# Designing a nanobody against the strand and helices of a RelE/StbE toxin

This site asked a binder to satisfy two kinds of chemistry at once. An exposed strand offered backbone hydrogen bonds, while hydrophobic side chains from that strand and the adjacent helices formed a patch bordered by both acidic and basic residues. The target was a type II toxin-antitoxin mRNA interferase toxin of the RelE/StbE family, from Leptolyngbyaceae.

Target sequence: MAYRVEFKTEALAEIERLSPTNQERVLRKIRWLGDHFEQLTPQALTGNLSGLFKLRIGDYRSLYSFNDETELITIHRIGHRSGIYL

Starting nanobody (VHH): EVQLVESGGGLVQTGDSLRLSCAASGSSLIFGTRAWFRQAPGKQRELVARVNILGDTTYADFAKVRFTISRDTAKQTVYLQMSSLRPEDTAVYYCAVPSPDGTYWGQGTQVTVSS

A model of the two together, with the target as the first chain:
Amino acid sequence: MAYRVEFKTEALAEIERLSPTNQERVLRKIRWLGDHFEQLTPQALTGNLSGLFKLRIGDYRSLYSFNDETELITIHRIGHRSGIYL
Amino acid sequence: EVQLVESGGGLVQTGDSLRLSCAASGSSLIFGTRAWFRQAPGKQRELVARVNILGDTTYADFAKVRFTISRDTAKQTVYLQMSSLRPEDTAVYYCAVPSPDGTYWGQGTQVTVSS
Repeated sequence: MAYRVEFKTEALAEIERLSPTNQERVLRKIRWLGDHFEQLTPQALTGNLSGLFKLRIGDYRSLYSFNDETELITIHRIGHRSGIYL
Repeated sequence: EVQLVESGGGLVQTGDSLRLSCAASGSSLIFGTRAWFRQAPGKQRELVARVNILGDTTYADFAKVRFTISRDTAKQTVYLQMSSLRPEDTAVYYCAVPSPDGTYWGQGTQVTVSS
């Protein structure tokens, strides 16, 4: 069963600032995350990002949360791996 | 800046259908979620439906069966197909795009459903 995806407005603004090629890659990978989430082991973050999980998209990362009862993934942040954990 | 222009409202009879359109222009919120809200006289503005760039939708309970939201990203246009209209659907319908700086609203289009 596919999970629905919702975006925080900040994440959408972050996508808008990427190149067209990276926008396509990010959206395609996020759709894949929703479609396959039941078969995945989420990669949890720690510290001040506890409660969030990461999705790797080449040099970029998406930080997300999920709710298994509603089958919903919420995308919080999208950014380059070098800066997104700060 | 995003400019939103709704169209397709009008006076119809109970049981009729209408299709509302909202065209977005101006600065790029190409990936932003698109939403329809409505406001009847004397009531608070309420969500009707929203659709995101991936095509995932959310509907208010009153809209789940009778209304369908869709978007055409190439045209930057969002639609609301309304079926089986009732007098209680009479309202001004607003197109909306949420952003980190607040929500952009259209001017609204009146839908009036007579008995």

All structures and binding effects described here were computed, not measured. Numbering is sequential along each chain and follows no antibody scheme. Each design made one or more swaps in the best design so far and was compared with it.

## 1. T58D

In the binder's CDR2, T58 hydrogen-bonded to target R4 and E6. The swap to aspartate was predicted to be harmless, but brought no gain and was not kept. D58 only grazed target R4, suggesting that those bonds contributed little.

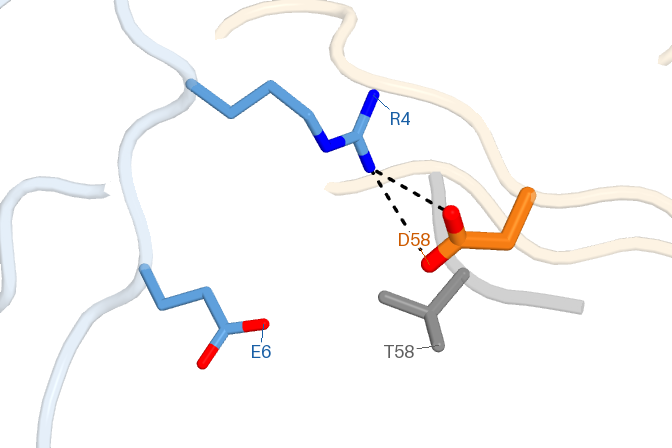
T58D beside target R4 and E6, with the old side chain gray, the new one orange and target residues blue. Only one of the repeated predictions is pictured each time, with dashes for its possible hydrogen bonds; only those that persist from model to model count as bonds in the text.

## 2. P98H

P98 in CDR3 brushed target T9. Histidine was predicted to be harmless and was not adopted. H98 found no lasting contact. Binder P100 gained packing against target L12 and E16 while binder I30 lost its backbone bond to E16, changes that may have cancelled out.

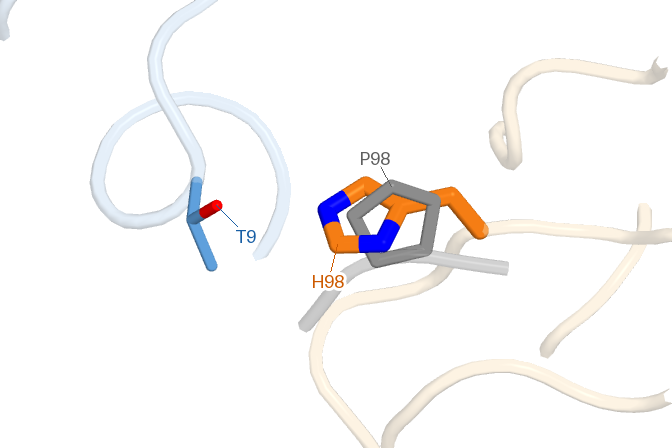
P98H near target T9.

## 3. L54R

L54 in CDR2 nestled against target V5, F7, L27 and R31. Arginine was predicted to be very harmful and was discarded. No reliable pose emerged, but a positive charge probably suited neither the hydrophobic patch nor nearby target R31.

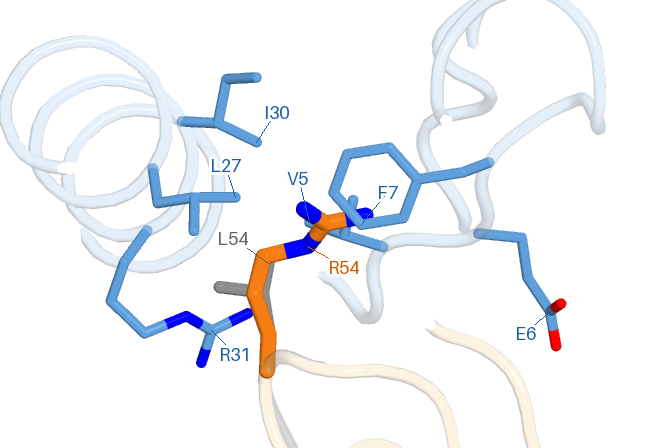
L54R laid onto the earlier pose, with target V5, F7, L27 and R31.

## 4. F31H + R50N

F31 in CDR1 lay against target I15, E16, Q23 and L27, and R50 in CDR2 formed a salt bridge with target E6. Predicted to be very harmful, the pair was dropped. The complex could not be modelled confidently. Reduced hydrophobic packing, loss of the charge pair or both could have been responsible.

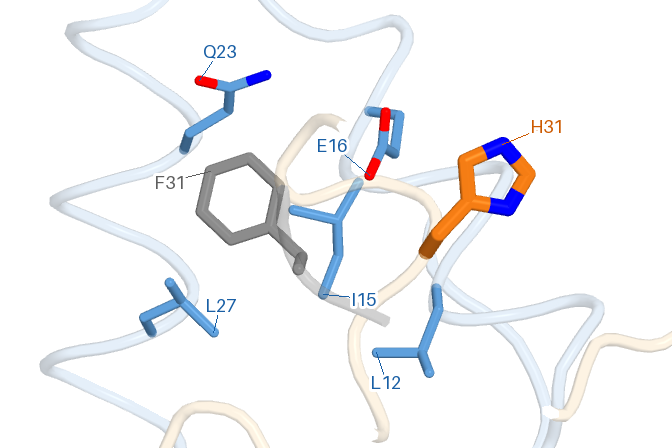
F31H laid onto the earlier pose, with target I15, E16, Q23 and L27.

## 5. D56N

D56 in CDR2 packed against target R4, hydrogen-bonded to the target V5 backbone and formed a salt bridge with target R31. Asparagine was predicted to be harmless but no better, so aspartate stayed. N56 retained only the backbone bond, suggesting that a small polar group mattered more than the charge.

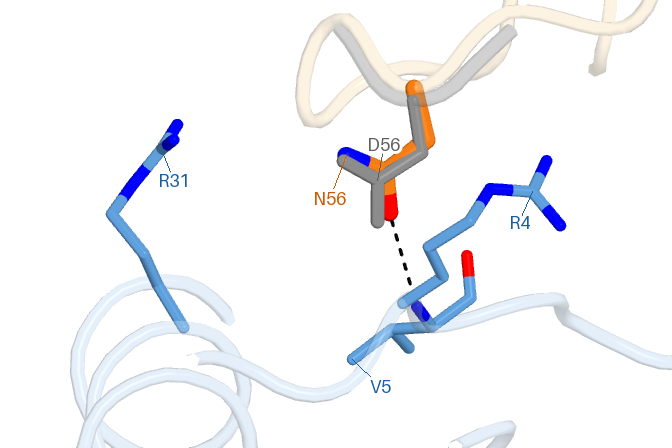
D56N with target R4, V5 and R31.

## 6. I30R

The binder's I30, in CDR1, bonded through its backbone to target E16. This swap was predicted to be helpful and was carried forward.

R30 made only slight contact with target E16 and Q23. Binder L54 gained contacts with target I30 and R31 but left F7, and binder P100 moved from target T9 to E6. Arginine plausibly complemented the acidic E16, although its direct contacts in this model did not explain the gain.

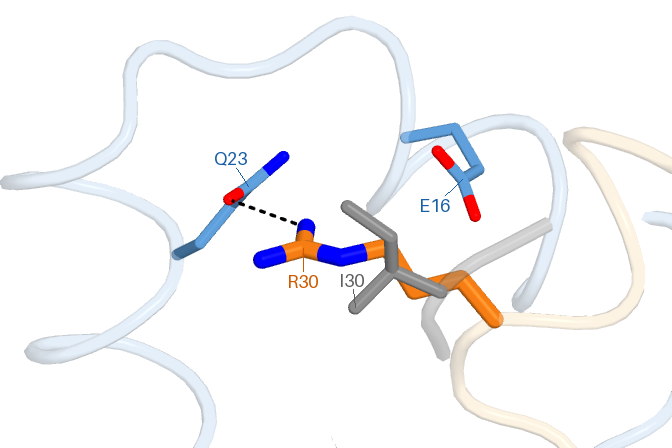
I30R beside target E16 and Q23.

## 7. P100D + D101V

In CDR3, P100 rested against target E6, K8 and T74, while D101 packed against target K8 and hydrogen-bonded to the backbone and side chain of T9. Together the swaps were predicted to be helpful, and both were kept.

D100 took over the former contacts of D101, and V101 packed against target T9. Binder S99 also bonded to T9, and binder L54 regained target F7. Shifting the aspartate apparently preserved its polar contacts while adding a nonpolar neighbour, though neither swap was tested alone.

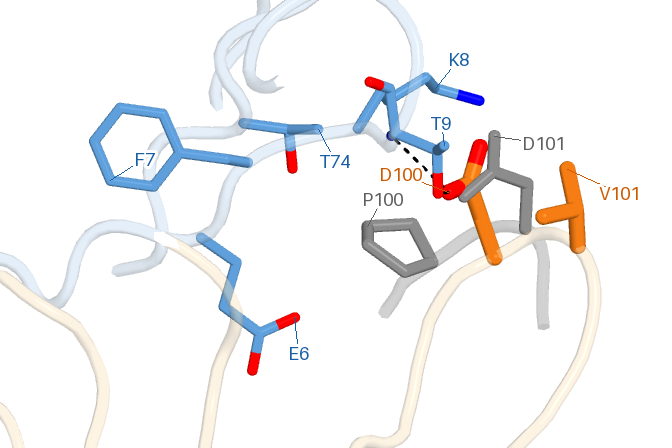
P100D + D101V with target E6, K8, T9 and T74.

## 8. T58D

In the best design so far, binder T58 only skimmed target R4. Aspartate was again predicted to be harmless and again left out. D58 held no steady contact, consistent with a peripheral position.

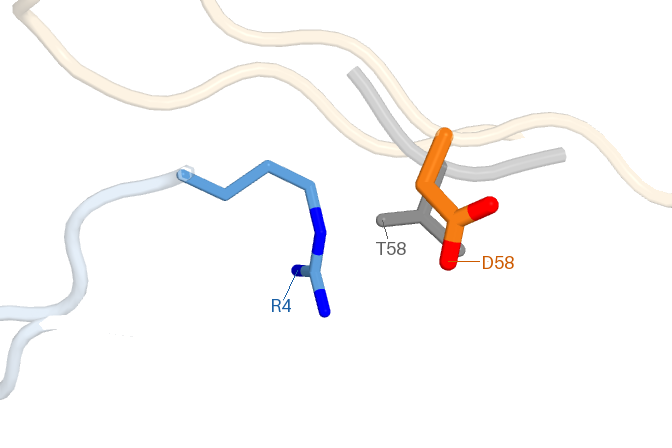
T58D near target R4.

## 9. L54I

Binder L54 now touched target V5, F7, L27, I30 and R31. The prediction for isoleucine was harmless, with no advantage, so leucine remained. I54 kept all these partners except I30 and made a backbone hydrogen bond to target R31. The patch seemed to accept a differently branched hydrophobic group.

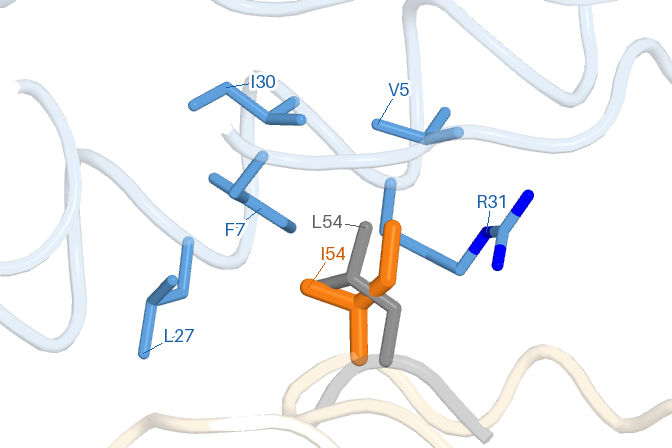
L54I among target V5, F7, L27, I30 and R31.

## 10. S99L

S99 in CDR3 hydrogen-bonded to target T9. Leucine was predicted to be helpful and joined the retained swaps. L99 gave up the bond and only lightly touched target T9 and L12, so the contacts offered no clear explanation.

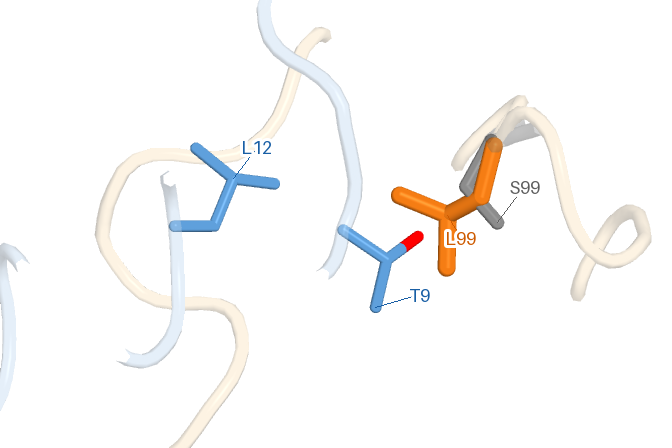
S99L beside target T9 and L12.

## 11. G32L + N52P

G32 in CDR1 grazed target L12, and N52 in CDR2 hydrogen-bonded to the target V5 backbone. The combination was predicted to be very harmful and was set aside. It gave no dependable pose. Proline could not donate a hydrogen bond as asparagine could, and leucine may have crowded the space left by glycine, but their effects were not separated.

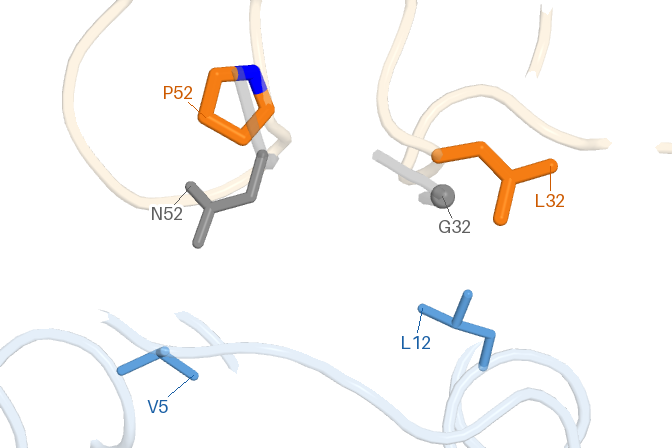
G32L + N52P laid onto the earlier pose, with target V5 and L12.

## 12. D56G + L99Y

Binder D56 still engaged target R4, V5 and R31, while binder L99 brushed target T9 and L12. These swaps were predicted to be strongly harmful, and neither was kept.

G56 had no stable contact, and Y99 scarcely reached target T9. The pose shifted: binder V101 left T9, and binder R30 lost the hydrogen bonds it had by then formed with target E16 and Q23. Removing the aspartate may have loosened the hold on the strand, although the bulky tyrosine could also have contributed.

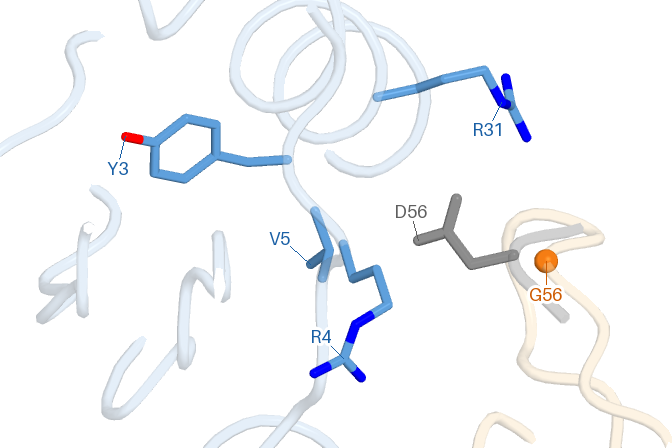
D56G with target Y3, R4, V5 and R31.

## 13. F31L + D100G

Binder F31 covered target I15, E16, Q23 and L27, and binder D100 engaged target K8 and T9. A large harmful effect was predicted, and the design was dropped.

L31 reached only target I15 and E16, and G100 lacked the hydrogen bonds to T9. Binder L54 also lost target I30, and binder V101 lost target T9. Either smaller residue could have caused the decline by leaving its part of the site unsatisfied.

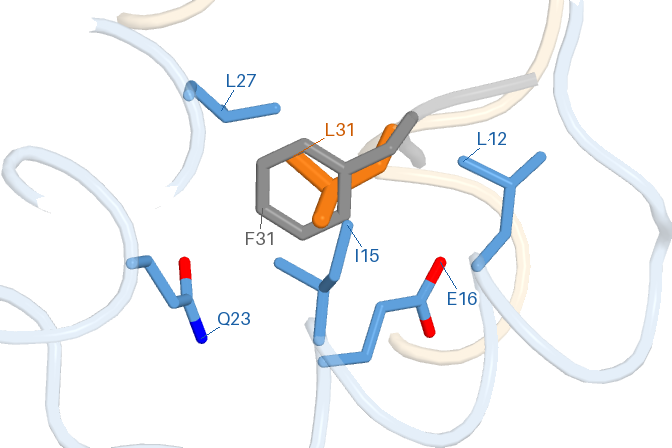
F31L against target I15, E16, Q23 and L27.

## 14. D56V

This design changed only binder D56, the partner of target R4, V5 and R31. Valine was predicted to be very harmful and was rejected. V56 merely grazed target R4. Since asparagine had been tolerated without the salt bridge, the likelier causes were lost hydrogen-bonding ability or an awkward branched group beside the strand.

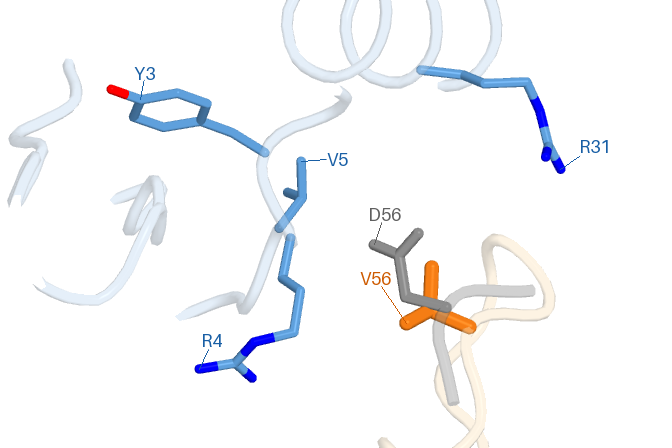
D56V with target Y3, R4, V5 and R31.

## 15. N52W

Binder N52 hydrogen-bonded to the target V5 backbone. Tryptophan, predicted to be severely harmful, was not retained.

W52 packed against target R4 and E6 instead, and binder D56 gained a salt bridge with R4. However, binder I53 and L54 both lost target L27, and L54 also lost F7. The large ring probably displaced CDR2 from the hydrophobic patch, in addition to removing the backbone bond.

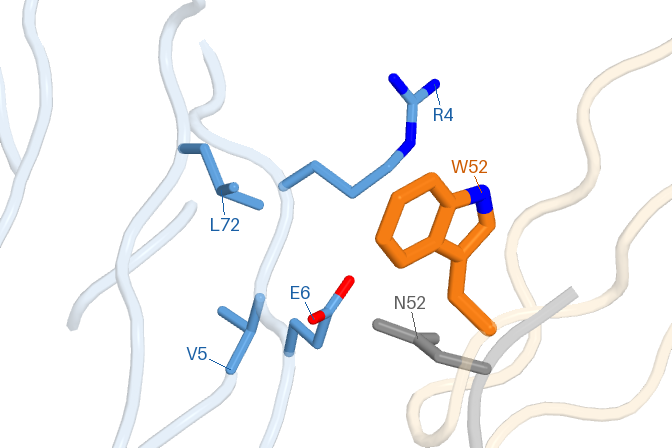
N52W with target R4, V5, E6 and L72.

## 16. L54Y

Binder L54 sat against target V5, F7, L27, I30 and R31. Tyrosine was predicted to be harmless, leaving the best design so far unchanged.

Y54 kept all these partners except I30 and hydrogen-bonded to the target L27 backbone, while binder T33 gained a bond to target E6. These gains may have offset binder I53 leaving target F7 and L27, and binder D56 losing its bond to target V5.

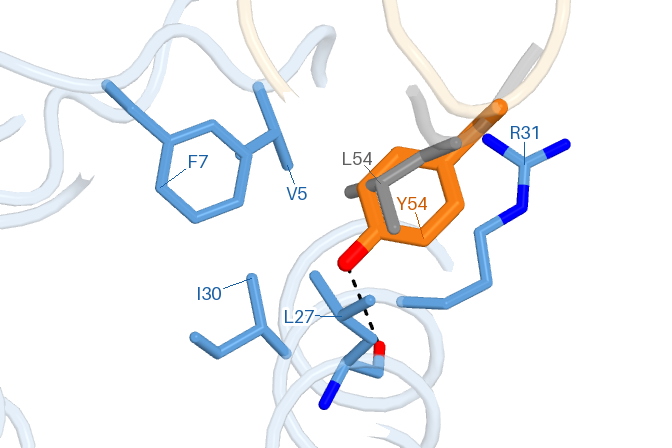
L54Y among target V5, F7, L27, I30 and R31.

## 17. F31W + T58A

Binder F31 contacted target I15, E16, Q23 and L27, whereas binder T58 hardly reached target R4. The pair was predicted to be harmful and was not kept.

W31 preserved the packing and hydrogen-bonded to target E16, and A58 made no lasting contact. Binder R30 lost its bonds to target E16 and Q23, and binder D56 no longer packed against target R4. Because position 58 had tolerated aspartate, crowding by tryptophan seemed the likelier cause, though it was not isolated.

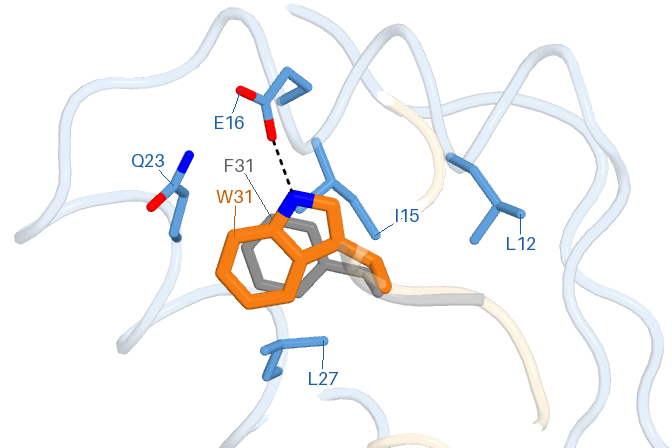
F31W against target I15, E16, Q23 and L27.

## The final design and what the target favored

Design 10 was the best overall. It carried I30R + S99L + P100D + D101V and was predicted to be a large improvement on the start, with a confidently modelled interface.

Final sequence: EVQLVESGGGLVQTGDSLRLSCAASGSSLRFGTRAWFRQAPGKQRELVARVNILGDTTYADFAKVRFTISRDTAKQTVYLQMSSLRPEDTAVYYCAVPLDVGTYWGQGTQVTVSS

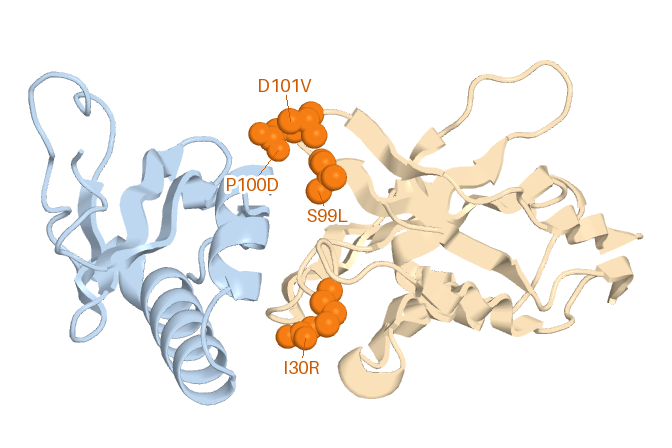
The final complex, with the target pale blue, the binder pale orange and side chains that differ from the start as orange spheres.

The predictions favored a hydrophobic centre, with binder F31 against the target helices and binder I53 and L54 over target F7 and L27. Position 54 also accepted isoleucine or tyrosine. Every replacement of binder F31 fared worse, though always alongside another swap.

Along the strand, the models favored compact polar side chains facing the target V5 backbone: asparagine at binder position 52, and aspartate or asparagine at 56. Around the rim, binder R50 paired with target E6, and binder R30 ended with a salt bridge to target E16 and a hydrogen bond to Q23. CDR3 did best with leucine at 99, and with D100 bonding to target T9 while V101 packed against it.

Aspartate at binder position 58 and histidine at 98 offered no predicted gain. The predictions argued against arginine in the hydrophobic patch at 54, a bulky ring at 52 and a nonpolar branch at 56.